# Fitting a helical minibinder to a bacterial DUF1579 protein

How can a helical binder cover greasy side chains while accommodating the charges beside them? This site on a bacterial DUF1579 domain-containing protein poses that problem, with aromatic, aliphatic and charged residues spread across strands and loops. The binder is a 63-residue minibinder.

Target: MPRLWKKGRGKLGVLAPLHGAWVAEAESPRGPLRCYRQLAPVLGGKYLQLDVRWEFGSATAGAAYEERALIGEGADGAVGFWSFTSDGKRSEGTLADVTDLHAEAVGFEADMPAGRARMAYWPAEDGGFHWVVEAKTKAGWRRFTEHHYRAAPVSSGVRRSSERHDGNVAAESLAPLTTP

Starting design: MDEFEKKIKEIVERVFEELDDPEEIHDRIVDEVAELAKKYPPVEYLAFRYMYKYIEIYEERRR

All structures and effects on binding here are computed predictions of the interface, not measurements. Each trial is compared with the running best, initially the starting design.

## The binder's N-terminus and helix 2

Problem 1. If we swap in D2->T near the binder's N-terminus, is it predicted to hold the target any differently?

Solution. Not really; the predicted hold is about the same. D2 only grazes target R30, and threonine finds no steady partner, so there is probably little to lose. The mutation is dropped.

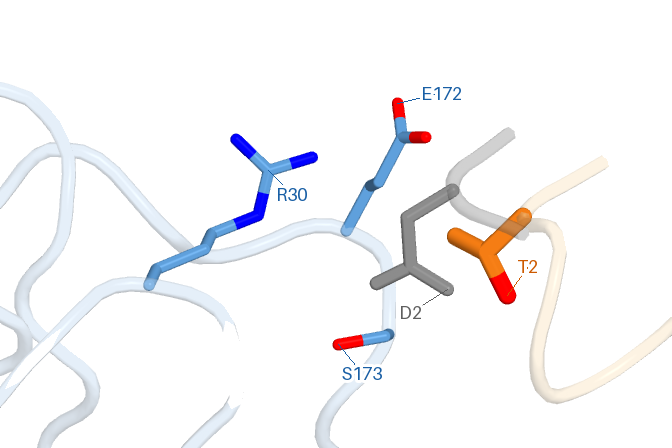
D2->T near target R30, E172 and S173, with the old side chain gray, the new one orange and target residues blue. Only one of the repeated predictions is pictured each time, with dashes for its possible hydrogen bonds; some don't hold up in repeat predictions, and the text doesn't count them.

Problem 2. Determine whether predicted binding rises after E23->D in helix 2.

Solution. No, it stays flat in the prediction. E23 rests against target K138, while the shorter aspartate makes no lasting contact, suggesting that this interaction contributes little. E23 stays.

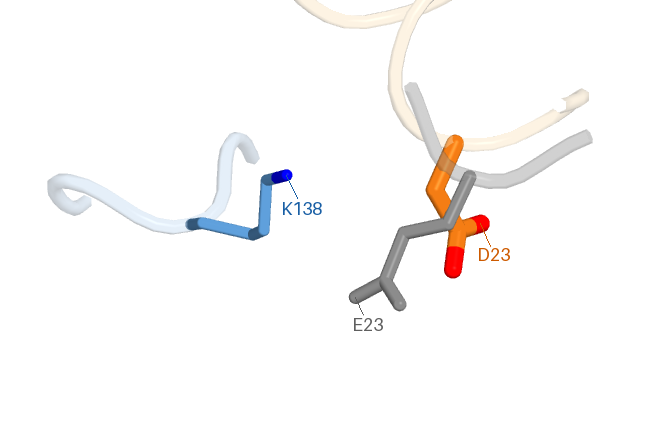
E23->D beside target K138.

Problem 3. State whether V33->S in helix 2 is favourable or unfavourable for predicted binding.

Solution. Favourable, the prediction says. Serine touches target F144, as valine does. Elsewhere, binder H26 gains target A114 while binder I55 and E59 lose it, and binder V43 meets target S28 and P29. The smaller side chain may let the helices settle differently. This becomes the running best.

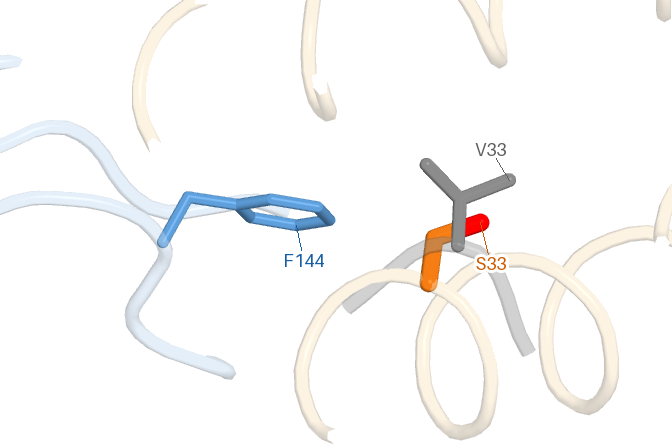
V33->S beside target F144.

## The binder's loop and its flanking helices

Problem 4. Characterise the predicted effect of V43->P in the loop together with E44->Y in helix 3.

Solution. Strongly favourable: predicted binding improves greatly. The binder shifts, and position 43 moves from target S28 and P29 to Y65. E44 lies against target F144 and T145, whereas Y44 contacts target W54, W131 and V133 and hydrogen-bonds to E67. Tyrosine plausibly suits this greasy patch better than a carboxylate, and proline may stiffen the loop, but their contributions cannot be separated. Both join the running best.

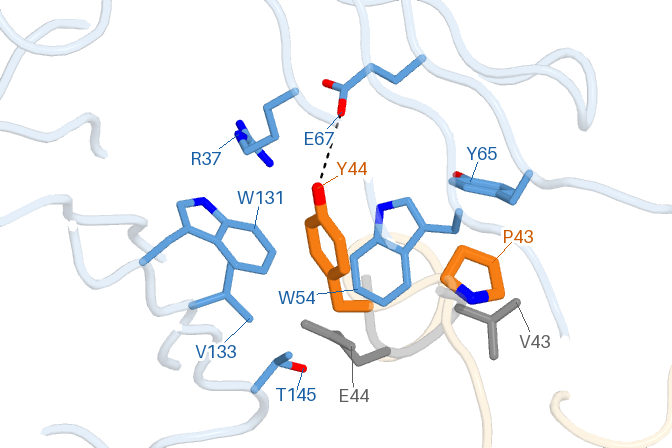
V43->P and E44->Y among target W54, Y65, E67, W131 and V133, with the old binder laid onto the new pose.

Problem 5. With A37->P in helix 2, is the binder predicted to grip any differently?

Solution. Yes, it is predicted to lose much of its hold. Both residues touch target F144, so contacts do not explain the drop. Proline lacks the backbone NH needed for helical hydrogen bonding and probably distorts the helix. A37 stays.

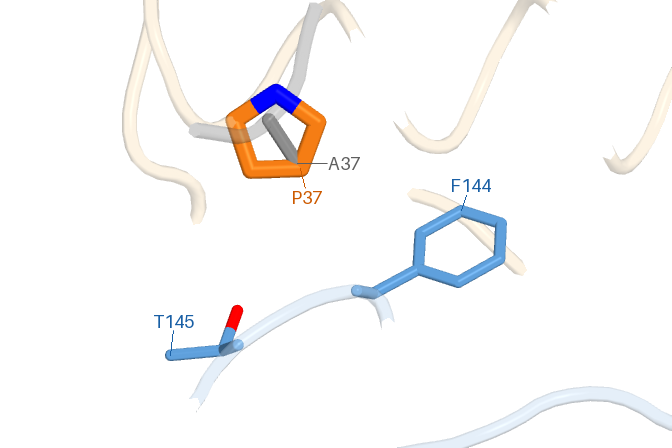
A37->P beside target F144 and T145.

Problem 6. Determine whether predicted binding rises after K38->R in helix 2 and R49->H in helix 3.

Solution. No, predicted binding falls. Position 38 barely reaches the target either way. H49 keeps arginine's contact with target K89 but loses its hydrogen bond to target S91. Histidine's shorter reach may be responsible, though neither mutation is tested alone. Both are dropped.

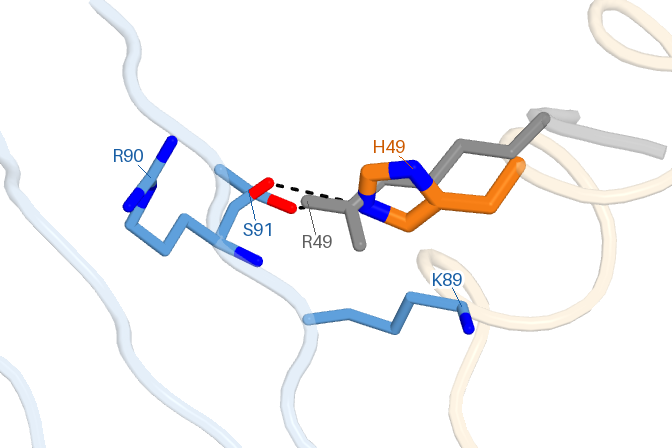
R49->H near target K89, R90 and S91.

Problem 7. State whether E3->K in helix 1 with Y45->F in helix 3 is favourable or unfavourable for predicted binding.

Solution. Neither; the pair is predicted to be neutral. Position 3 has no steady target contact either way. F45 keeps tyrosine's contact with target M119 and adds F81, S91 and A110. The hydroxyl seems dispensable at this stage, but the extra packing brings no evident gain. Neither mutation is kept.

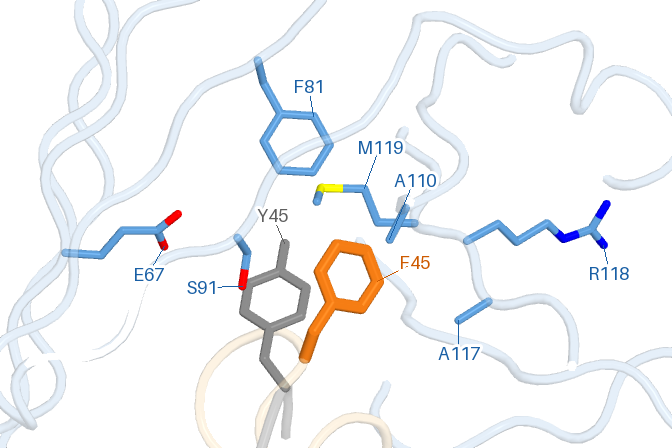
Y45->F among target F81, S91, A110 and M119.

Problem 8. Characterise the predicted effect of A34->L in helix 2 with P42->L in the loop.

Solution. Strongly unfavourable: predicted binding suffers badly. L34 touches target R142 as well as alanine's partner F144, while position 42 remains marginal. The binder shifts, separating its S33, P43 and Y44 from target F144, Y65 and W131, respectively. Crowding at 34 or a loosened loop could be responsible. Both mutations are dropped.

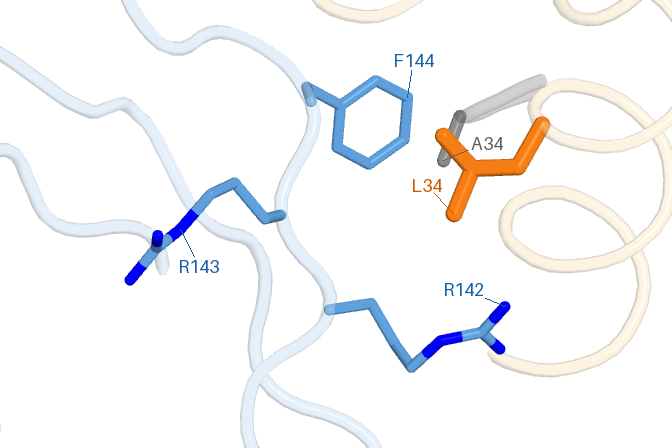
A34->L beside target R142, R143 and F144.

Problem 9. If we swap in P41->Q in the loop, does the predicted hold change?

Solution. Yes, the binder is predicted to hold on better. P41 only skims target S28, R30 and F56. Glutamine lies against target A26, S28 and L33 and hydrogen-bonds to H147, while binder P43 gains target F56. The longer side chain and its amide probably supply an anchor that proline cannot. Q41 joins the running best.

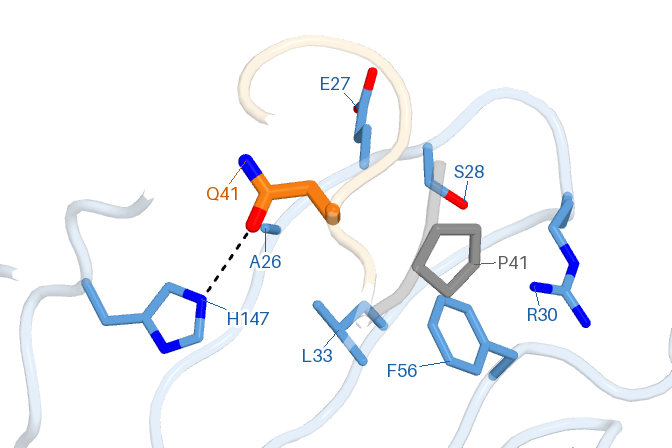
P41->Q near target A26, S28, L33 and H147.

Problem 10. Determine whether predicted binding rises after E23->R in helix 2 and P42->L in the loop.

Solution. No, predicted binding falls sharply. R23 loses glutamate's contact with target K138, possibly through charge repulsion. L42, like proline, only brushes the target, but the binder shifts and its P43 loses target F56. L42 now appears in two large losses, making it suspect, though it is never tested alone. Neither mutation is kept.

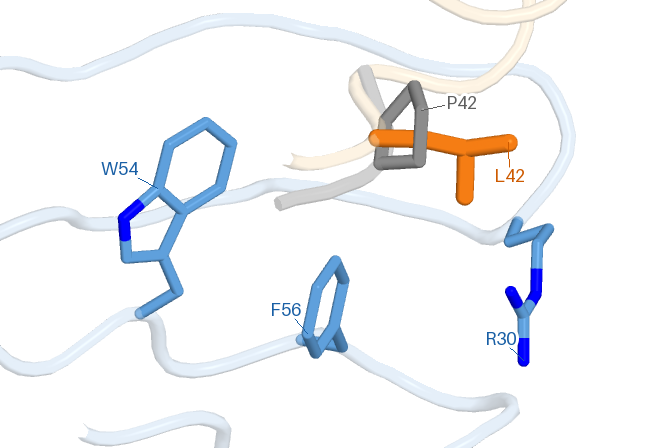
P42->L near target R30, W54 and F56.

Problem 11. State whether P43->S in the loop is favourable or unfavourable for predicted binding.

Solution. Unfavourable, according to the prediction. Proline nestles against target W54, F56 and Y65; serine loses F56. Proline's rigid, nonpolar ring probably suits this aromatic cluster better than a small hydroxyl-bearing side chain. P43 stays.

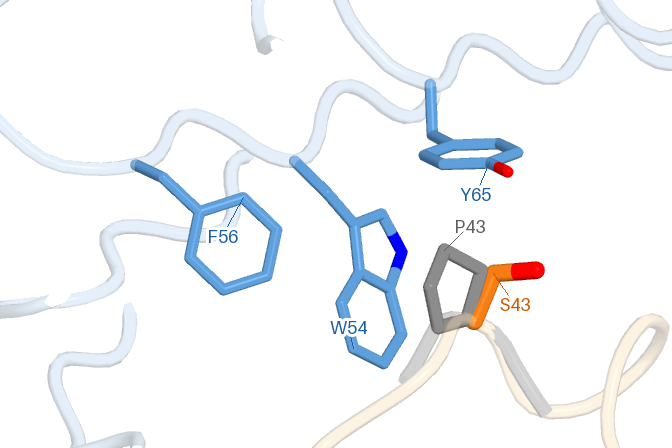
P43->S among target W54, F56 and Y65.

## The target-facing side of helix 2

Problem 12. Characterise the predicted effect of D31->E on binding.

Solution. Neutral: predicted binding is essentially unaltered. Both acids lie against target R142 and form a salt bridge with it, so the flexible arginine apparently accommodates either length. D31 stays.

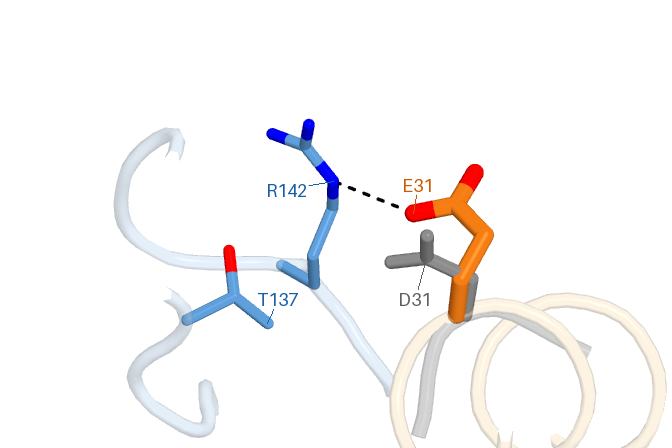
D31->E near target T137 and R142.

Problem 13. With A34->G and A37->L together, is the binder predicted to hold on any differently?

Solution. Yes, its predicted hold weakens. G34 largely loses alanine's contact with target F144, while L37 still touches that ring. Binder S33 also leaves F144, and binder Q41 loses its hydrogen bond to target H147. Glycine may loosen the helix, or leucine may prop it away. Both alanines stay.

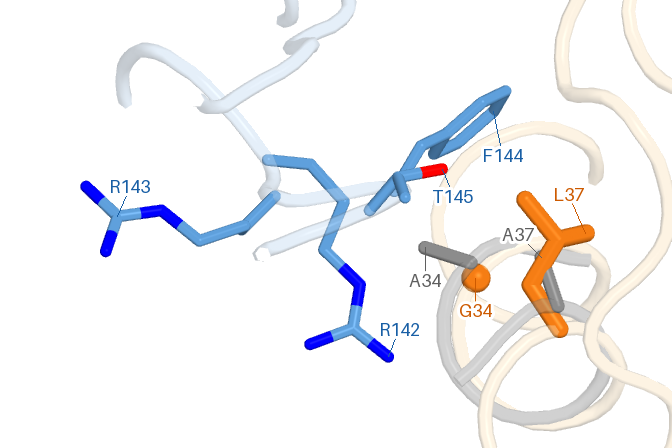
A34->G and A37->L beside target R142, R143, F144 and T145.

Problem 14. Determine whether predicted binding rises after K39->E.

Solution. No, the prediction stays flat. K39 leans on target P29, whereas glutamate only brushes target E27, S28 and P29. Tolerance of a charge reversal suggests a peripheral position. K39 stays.

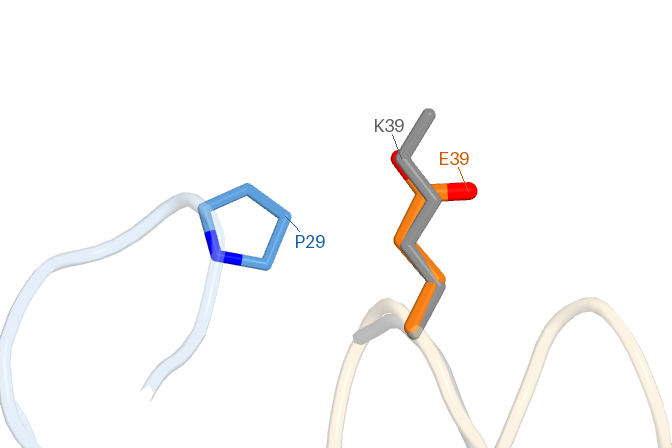
K39->E beside target P29.

## Helix 3 and the preceding loop

Problem 15. State whether F48->D in helix 3 is favourable or unfavourable for predicted binding.

Solution. Strongly favourable in the prediction. F48 contacts target M112, A117, V133, A135 and F144. Aspartate keeps M112 and hydrogen-bonds to the backbone of target A114. Meanwhile, binder Y44 leaves target M119 and takes over A117, A135 and F144. Removing the phenyl ring apparently frees this hydrophobic patch for the tyrosine, while the carboxylate finds a polar partner. This becomes the running best.

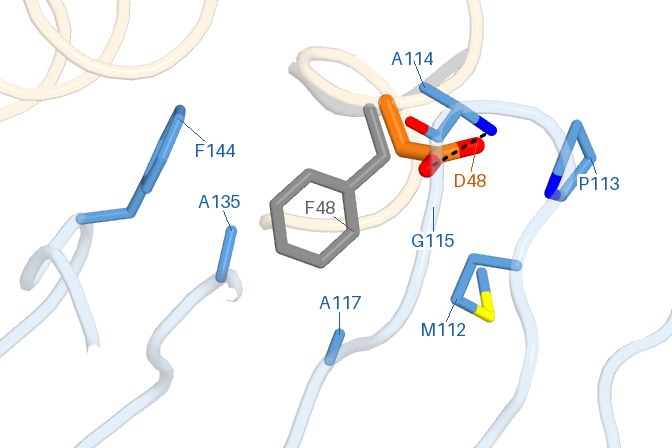
F48->D among target M112, A114, A117, A135 and F144.

Problem 16. Characterise the predicted effect of P42->E in the loop.

Solution. Neutral: predicted binding hardly changes. Proline only grazes target W54 and T145, while glutamate forms a salt bridge with target R30. However, binder E35 loses its bridge to target R142, which may offset the gain. Proline is evidently not essential here, but the mutation is not kept.

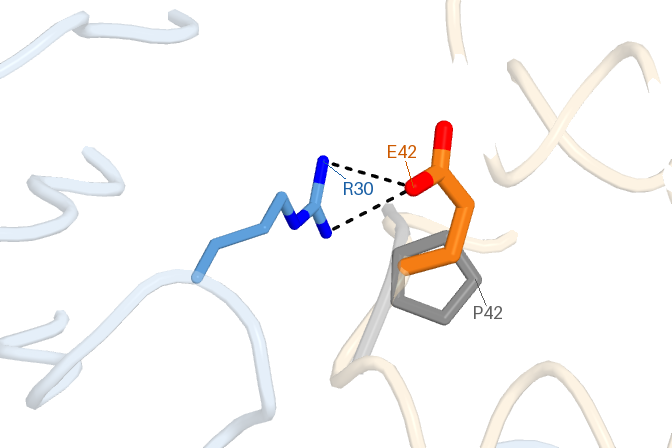
P42->E beside target R30.

## What this target wants

The overall best comes from trial 15 and carries V33->S, P41->Q, V43->P, E44->Y and F48->D. It is predicted to bind far better than the starting design, with a confidently modelled interface.

Final design: MDEFEKKIKEIVERVFEELDDPEEIHDRIVDESAELAKKYQPPYYLADRYMYKYIEIYEERRR

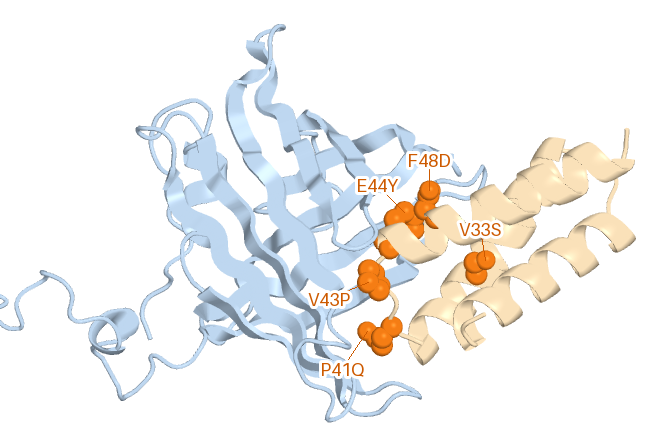
The whole final complex, with the target pale blue, the binder pale orange and side chains that differ from the start as orange spheres.

The predictions favour small residues at binder positions 33, 34 and 37 against target F144, with an acid at 31 facing target R142. In the binder's loop, they favour glutamine at 41, reaching target H147, and proline at 43 against target W54 and Y65.

In helix 3, they favour an aromatic Y44 over target A117, V133, A135 and F144, with D48 leaving it room and bonding to the target's A114 backbone. Binder Y45 hydrogen-bonds to target E67 and S83 in the final model, and binder R49 pairs with target D87, though neither position is tested alone.

The predictions argue against proline at 37, serine at 43 and phenylalanine at 48 alongside Y44. Leucine at 34, 37 or 42, glycine at 34, arginine at 23 or 38 and histidine at 49 also warrant caution, although each appears only in paired mutations.